Nanobody Mutants Against ComFB: Questions and Worked Answers

The target is the competence protein ComFB from Gammaproteobacteria, and the binder is a nanobody; residues are numbered sequentially along each chain.

Target sequence: MVLRDTFMFEYEPTFSTDDLLNVSEVIVLSEIERLRQENHPDLPQTDIGLQDVAAIALNNMPPKYICSPIDKASPGEELRKEMDDLRRYARRQILKAIKRVKAHPHD

Starting binder sequence: QVQLQESGGGLVEAGGSLRLSCLGSGLFADLLEVGWFRQAPGKEREFVASIILRGGRTNYADSVKGRFTISRDNAKNTVYLQMSSLKPEDTAVYYCAGFTTRSEIVWGQGTQVTVSS

The two are predicted to dock like this:
């Protein structure tokens, strides 16, 4: 943490990005966690395998950035529909990533 | 589906400390942001603090800045509110709320905090 903060500070923007949230990233990670909780048989059980699945799926997602959603207290229907669409797409990308990771011999 | 359950409320003397917990069950990873709200008798529910779970960014109402700290422990699916230097005006039912990737807000059932003088 300390070494990272010291070096990374020189390359960070001068404005706050703390509220900037990529919803596509959270959706992919949430959907993978759901598959883990359901004991999906083809999902890798190692951190390396899970990271490979996540990376493949994330690289195929459109990004969707939003800022600090909870201070609104009343999310809009348009955002809900967009999140639903992103989740359906993420599910397909994750399944493709699982098959790719399973089919690629690495050892 | 994620469900939220608050705990840790009770009676405490002014100037004291109390730690509230918000335990998530089900798919905790579906939460984008978690916040604490409070409602005193006869008043509207008000924002207290929030944390964006991915990046850890926190926000606080002016009335609690410097006295309350929100934090998370992802391994335990829990968000905490550490309350210090409590005042009688902090007396309220405290609610945990989560904003999900389904663009919904999930509420807990609340926990009572009573600060005596």
């Amino acid at each position: 943490m300390v070494l990272r903060d010291t070096f990374m500070f020189e390359y960070e923007p001068t404005f706050s990005t703390d509220d900037l949230l990529n919803v596509s990233e959270v959706i992919v990670l949430s959907e993978i966690e759901r598959l883990r909780q359901e004991n999906h048989p083809d999902l890798p059980q190692t951190d390396i395998g899970l990271q490979d699945v996540a990376a493949i799926a994330l690289n195929n997602m459109p990004p969707k950035y939003i800022c600090s959603p909870i201070d609104k207290a009343s999310p809009g229907e348009e955002l809900r529909k967009e999140m639903d669409d992103l989740r359906r797409y993420a599910r397909r990308q994750i399944l493709k990533a699982i098959k790719r990771v399973k089919a690629h011999p690495h050892d | 589906q994620v469900q939220l359950q608050e705990s840790g409320g009770g009676l405490v003397e002014a100037g004291g400390s109390l730690r509230l917990s918000c335990l998530g069950s089900g798919l905790f990873a579906d939460l984008l942001e978690v916040g604490w709200f409070r409602q005193a008798p006869g008043k509207e529910r008000e924002f207290v603090a929030s944390i964006i779970l991915r990046g850890g960014r926190t926000n606080y109402a002016d009335s609690v800045k410097g006295r309350f700290t929100i934090s998370r422990d992802n391994a335990k699916n829990t968000v905490y509110l550490q309350m210090s230097s409590l005042k009688p005006e902090d007396t309220a039912v405290y609610y945990c709320a989560g904003f999900t990737t389904r663009s919904e807000i999930v509420w807990g059932q609340g926990t009572q905090v009573t600060v005596s003088s």

Every structure and every effect below is computed with a structure prediction model, not measured in a laboratory.

Predict the direction in which A29N, T100W and T101Q, made together in the starting design, shift affinity for the target.

Prediction: Downward; affinity likely drops, and the starting design remains the running best. In it, binder Ala29 (CDR1) packs against target Ser30 and Glu33. In CDR3, binder Thr101 packs on target Val26 and Ile27 and its backbone hydrogen-bonds to target Arg87, while Thr100 only grazes Met83. The mutant has no reliable modelled placement, so its new contacts cannot be read. One inference is that the larger side chains fit poorly here, but the three mutations cannot be separated.

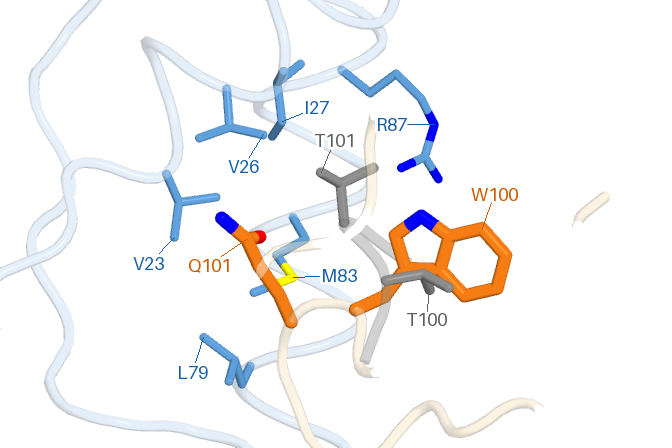
Binder mutations T101Q and T100W laid onto the earlier design's pose, old side chains gray and new ones orange, with target residues Val23, Val26, Ile27, Leu79, Met83 and Arg87 in blue. Here and below, any dashes link polar atoms that lie close in one sampled model; the description keeps to bonds found in a majority of the models.

Could you give a verdict on L32I, E33T and R102Y together: a help, a hindrance, or neither for binding the target?

Prediction: A help; this mutant becomes the running best. In CDR1, binder Ile32 keeps the packing of Leu32 on target Leu21 and Val26. Binder Glu33 hydrogen-bonded to the backbone of target Ile70; Thr33 bonds to Ser68 instead and still packs on Ile70. In CDR3, binder Arg102 sat near target Arg87 and Arg91, all positively charged, whereas Tyr102 hydrogen-bonds to target Arg34 and packs on Arg87. Relief of that repulsion may contribute, though the gain belongs to the set.

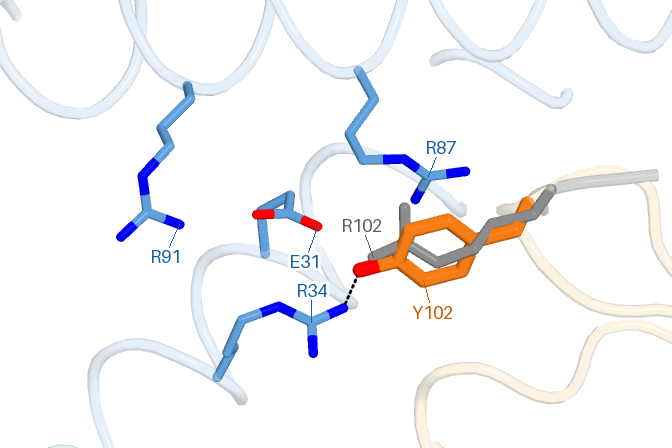
Binder mutation R102Y, shown with target residues Glu31, Arg34, Arg87 and Arg91.

Is I52L expected to increase the affinity of the binder for the target?

Prediction: No; a decrease is expected, and the running best stays. Binder Ile52, in CDR2, packs on target Asp19, while Leu52 only brushes Asp18 and Leu21. Elsewhere, binder Ala29 loses its packing on target Ser30, and Ile32 loses Leu21. Both side chains are greasy and equal in size, so the differently branched shape may be what fits less well in this background.

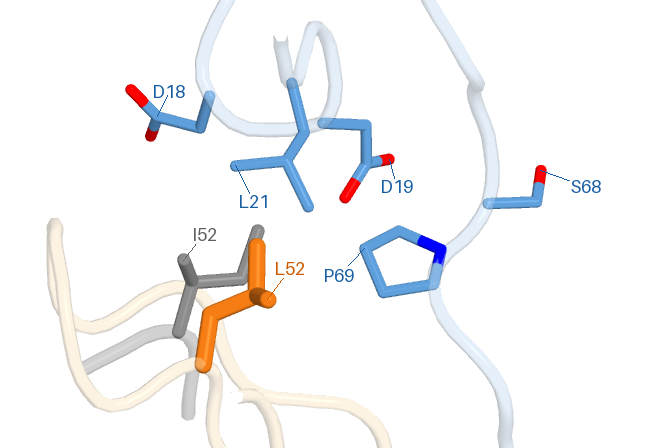
Binder mutation I52L, shown with target residues Asp18, Asp19, Leu21, Ser68 and Pro69.

Predict the direction in which R54L, G55K and T101V, made together, shift affinity for the target.

Prediction: Upward; affinity likely rises, and this mutant is the new running best. In CDR2, binder Arg54 forms a salt bridge with target Glu25 and packs on Leu29; Leu54 gives up the salt bridge but packs on both residues. Binder Gly55 has no steady contact, while the Lys55 side chain hydrogen-bonds to the backbone of target Leu20. In CDR3, Val101 keeps the backbone hydrogen bond to target Arg87 and the packing on Ile27, and adds packing on Arg87. The extra greasy contact and new hydrogen bond may outweigh the lost salt bridge, but the mutations are not isolated.

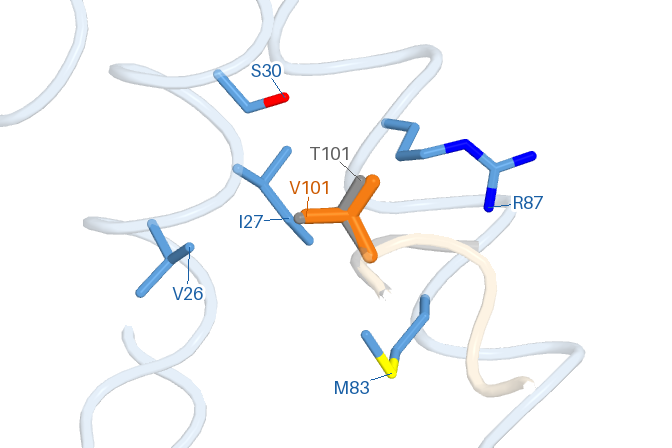
Binder mutation T101V, shown with target residues Val26, Ile27, Ser30, Met83 and Arg87.

Could you give a verdict on R57S: a help, a hindrance, or neither for binding the target?

Prediction: A help; the mutant becomes the running best. Binder Arg57, late in CDR2, packs on target Asp18 and forms a salt bridge with it. Ser57 loses the charge pairing but still packs there, and its side chain hydrogen-bonds to the Asp18 backbone. Nearby, binder Lys55 gains a hydrogen bond to the backbone of target Thr17, while Leu54 loses its packing on Glu25. A short polar side chain may simply suit this spot better than a long charged one.

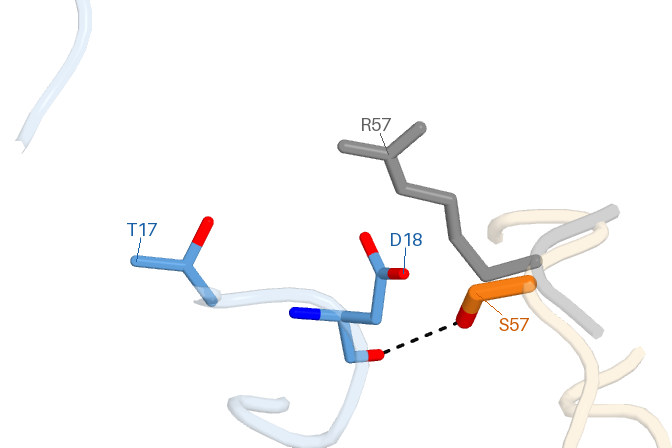
Binder mutation R57S, shown with target residues Thr17 and Asp18.

Is T100N expected to increase the affinity of the binder for the target?

Prediction: No; no real change is expected, and the running best stays. Binder Thr100, in CDR3, makes only glancing contact with target Met83, and so does Asn100. Binder Asp30 loses its hydrogen bond to target Ser30, without a visible penalty. A residue that touches so little probably has little to lose when one modest polar side chain replaces another.

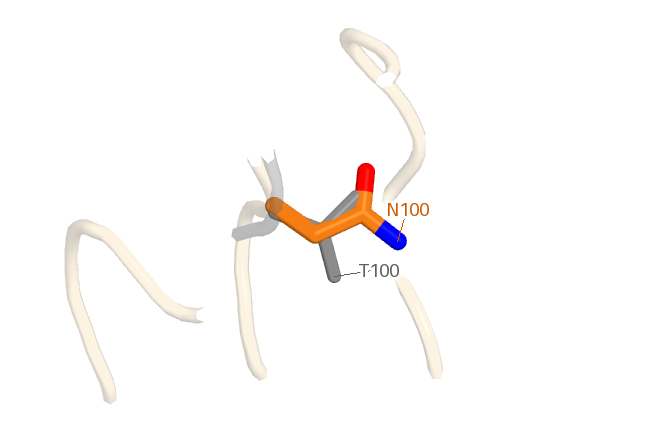
Binder mutation T100N, with no target residue close enough to be drawn.

Predict the direction in which D30R, S57R and Y102Q, made together, shift affinity for the target.

Prediction: Downward; affinity likely drops a long way, and the running best stays. There, binder Asp30 (CDR1) hydrogen-bonds to target Ser30 and forms a salt bridge with Arg34. Ser57 hydrogen-bonds to the Asp18 backbone, and Tyr102 hydrogen-bonds to Arg34 and packs on Arg87. The model cannot place this mutant with confidence. Putting a positive Arg30 where Asp30 had paired with a target arginine is a plausible cause, but the set does not isolate it.

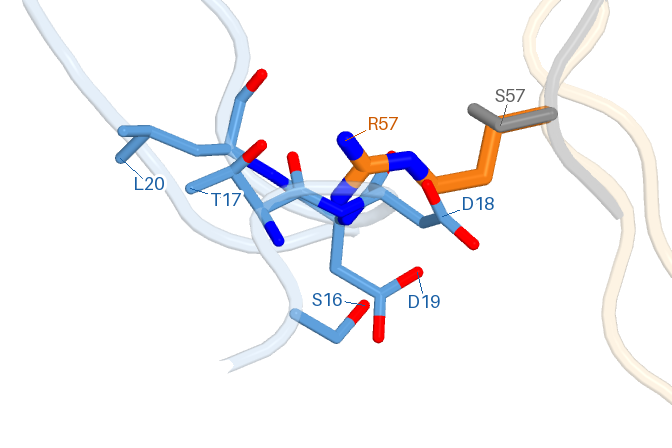
Binder mutation S57R laid onto the earlier design's pose, with target residues Ser16, Thr17, Asp18, Asp19 and Leu20.

Could you give a verdict on I52L, T100N and S103A together: a help, a hindrance, or neither for binding the target?

Prediction: Neither, really; the running best stays. Here binder Leu52 keeps the packing of Ile52 on target Asp19 and Leu21, unlike in the earlier I52L mutant. Asn100 grazes Met83 as Thr100 did. In CDR3, Ser103 packs on target Arg80 and Met83, and Ala103 on Leu79 and Arg80. Binder Leu27 loses target Gln37, and Asp30 loses its hydrogen bond to Ser30. The near-even result may reflect how much packing survives at the mutated positions.

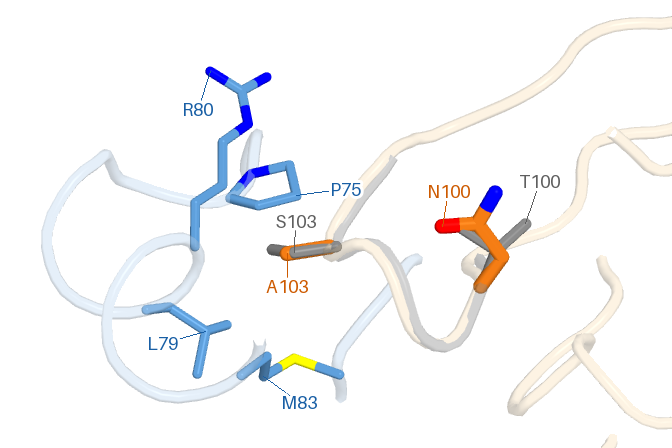
Binder mutations S103A and T100N, shown with target residues Pro75, Leu79, Arg80 and Met83.

Are A29V, S50D and G98N, made together, expected to increase the affinity of the binder for the target?

Prediction: No; a large decrease is expected, and the running best stays. Binder Ala29 packs on target Ser30 and Glu33, while Ser50 (CDR2) and Gly98 (CDR3) lightly touch Ile70. No trustworthy pose emerges for the mutant. All three mutations enlarge small residues, so crowding is a reasonable inference, though any one of them could be responsible.

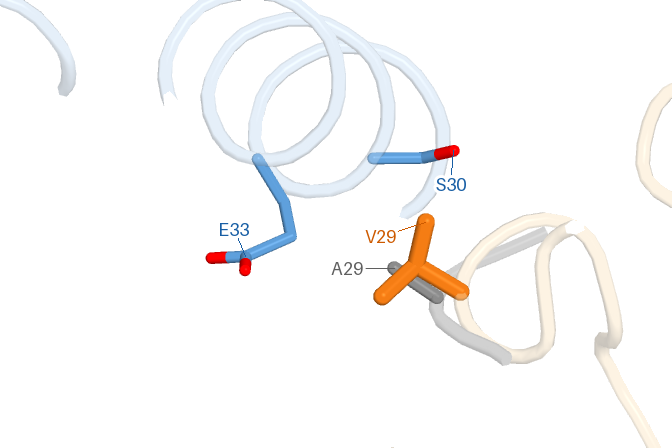
Binder mutation A29V, shown with target residues Ser30 and Glu33.

Predict the direction in which L31P, G35H and L54E, made together, shift affinity for the target.

Prediction: Downward; affinity likely drops steeply, and the running best stays. Binder Leu54 packs on target Val26 and Leu29. In CDR1, Leu31 makes slight contact with Val26, and Gly35 with Ile70. The mutant's own contacts remain unknown, because its modelled pose is unreliable. Glu54 would set a negative charge against greasy target residues, which may hurt, but the other two mutations could matter as much.

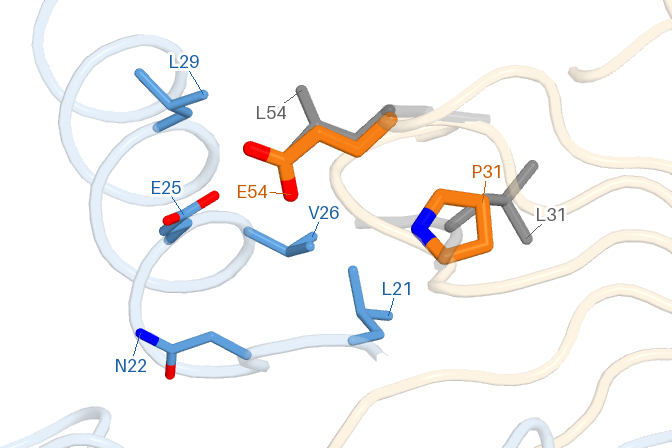
Binder mutations L54E and L31P laid onto the earlier design's pose, with target residues Leu21, Asn22, Glu25, Val26 and Leu29.

Could you give a verdict on I32L, V101T and Y102R together: a help, a hindrance, or neither for binding the target?

Prediction: A hindrance, and a large one; the running best stays. Binder Leu32 packs on target Leu21 and Val26, where Ile32 touches only Val26. Thr101 keeps the backbone hydrogen bond to Arg87 and packs on Val26 and Ile27, but loses the packing on Arg87. Arg102 still packs on Arg87, yet loses the hydrogen bond of Tyr102 to Arg34 and brings like charges together. That repulsion may contribute, though the contacts alone do not account for so large a drop.

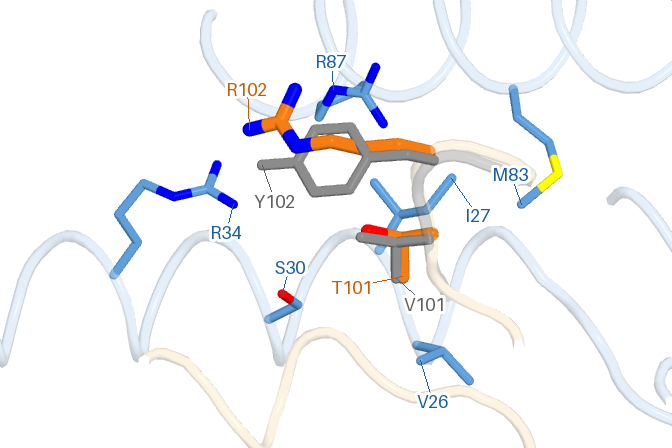
Binder mutations V101T and Y102R, shown with target residues Val26, Ile27, Ser30, Arg34, Met83 and Arg87.

Are L27S, I52N and Y102A, made together, expected to increase the affinity of the binder for the target?

Prediction: No; a large decrease is expected, and the running best stays. Binder Leu27 (CDR1) packs on target Glu33, Arg34 and Gln37, Ile52 packs on Asp19 and Leu21, and Tyr102 serves Arg34 and Arg87. With the mutant, the model finds no dependable arrangement. Each mutation removes greasy or aromatic surface, a likely shared weakness, but their separate shares are unknown.

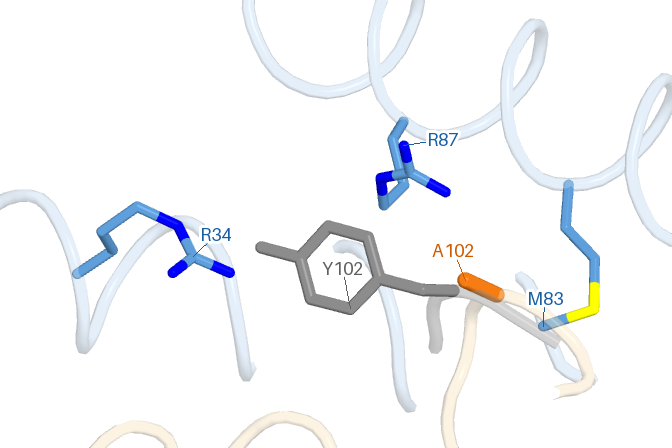
Binder mutation Y102A laid onto the earlier design's pose, with target residues Arg34, Met83 and Arg87.

Predict the direction in which L27D, A29T and F99M, made together, shift affinity for the target.

Prediction: Downward; affinity likely drops sharply, and the running best stays. Binder Phe99, in CDR3, packs on target Pro69, Ile70, Pro75 and Met83. Leu27 packs on Glu33, Arg34 and Gln37, and Ala29 on Ser30 and Glu33. The mutant's placement is too uncertain to compare contact by contact. Losing the aromatic ring of Phe99 may be costly, but the set leaves this unproven.

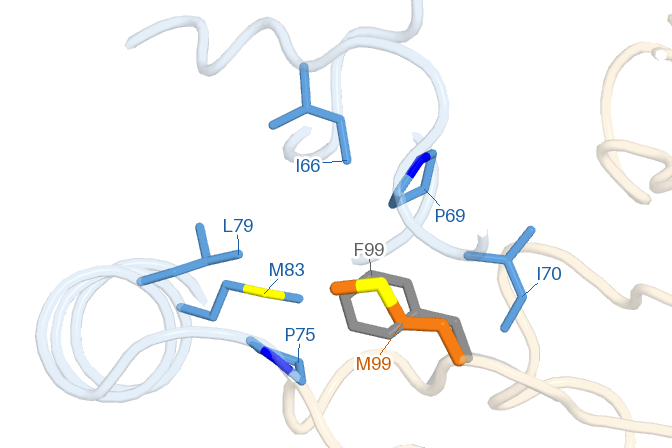
Binder mutation F99M, shown with target residues Ile66, Pro69, Ile70, Pro75, Leu79 and Met83.

Could you give a verdict on K55T, V101T and Y102R together: a help, a hindrance, or neither for binding the target?

Prediction: A hindrance, again a large one; the running best stays. Binder Lys55 hydrogen-bonds to the backbone of target Thr17 and Leu20 and packs on Leu21; Thr55 makes no steady contact. Thr101 keeps its backbone hydrogen bond to Arg87. Arg102 sits near target Arg34 and Arg87, and binder Asp30 loses both its hydrogen bond to Ser30 and its salt bridge with Arg34. Like-charge repulsion around Arg102 may contribute, alongside the loss of Lys55.

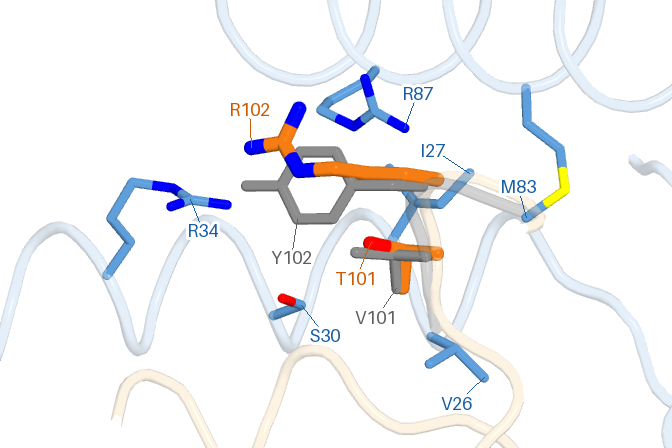
Binder mutations V101T and Y102R, shown with target residues Val26, Ile27, Ser30, Arg34, Met83 and Arg87.

Is T33I expected to increase the affinity of the binder for the target?

Prediction: No; a decrease is expected, and the running best stays. Binder Thr33 packs on target Ile70, and Ile33 packs on Pro69 as well. Leu54 also regains target Glu25, but Leu27 loses Glu33 and Lys55 loses Leu21. The local contacts do not explain the drop; the losses elsewhere may, and more greasy contact is evidently no guarantee of a better prediction.

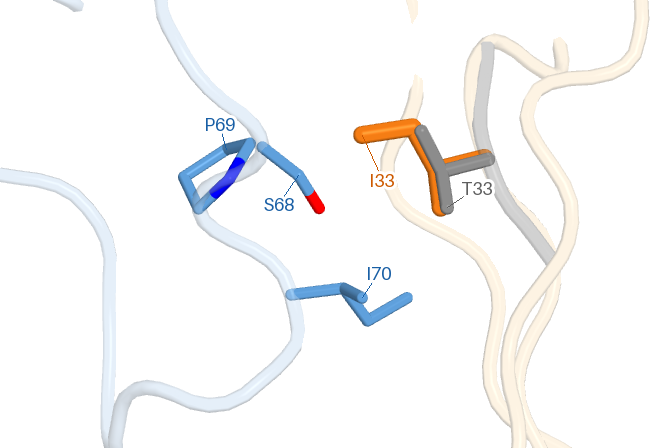
Binder mutation T33I, shown with target residues Ser68, Pro69 and Ile70.

Predict the direction in which I105T shifts affinity for the target.

Prediction: Downward; affinity likely drops, and the running best stays. Binder Ile105, at the end of CDR3, packs on target Pro75, whereas Thr105 merely skims Lys72 and Ala73. Framework residue Phe47 of the binder also loses target Asp71, although Leu54 gains Glu25. Thr is smaller and more polar than Ile, so it probably covers the greasy proline less well.

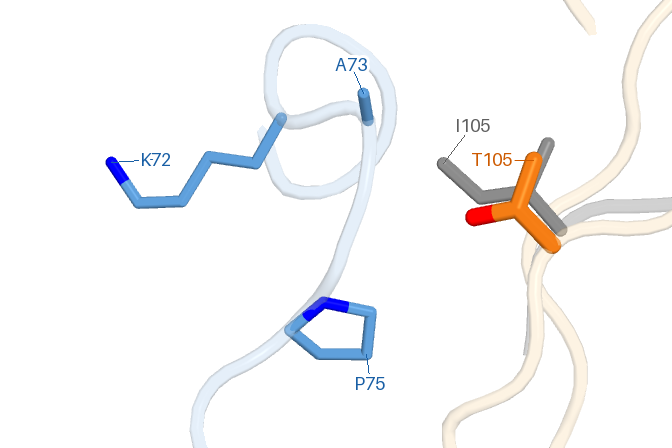
Binder mutation I105T, shown with target residues Lys72, Ala73 and Pro75.

The overall best is therefore the R57S mutant, which also carries L32I, E33T, R54L, G55K, T101V and R102Y. It is predicted to be far better than the starting design, with moderate confidence in its modelled interface.

Final binder sequence: QVQLQESGGGLVEAGGSLRLSCLGSGLFADLITVGWFRQAPGKEREFVASIILLKGSTNYADSVKGRFTISRDNAKNTVYLQMSSLKPEDTAVYYCAGFTVYSEIVWGQGTQVTVSS

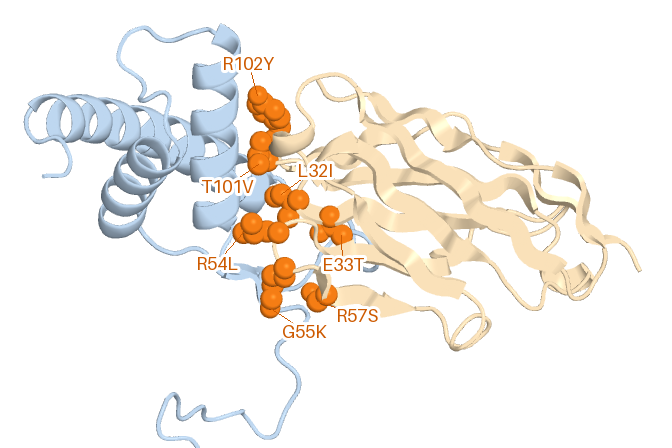
The whole final complex, with the target in pale blue, the binder in pale orange, and the side chains that differ from the start as orange spheres.

What does this target want from a binder? The predictions favor greasy side chains at binder positions 27, 52, 54 and 105, an aromatic Phe99 against target Ile70 and its neighbors, and Tyr102 beside target Arg34 and Arg87. The clearest single-mutation lessons are to keep Ser57 rather than Arg, Thr33 rather than Ile, and Ile105 rather than Thr. Position 52 is less settled: Leu costs affinity alone but is neutral in a set. Lys55 and Val101 are favored only as parts of sets, as are a small Ala29 and an acidic Asp30 facing Arg34. Position 100 tolerates Asn. The main things to avoid are positive charge near target Arg34 and Arg87, and polar or charged replacements where the binder packs on greasy target residues, though most of that evidence comes from combined mutations.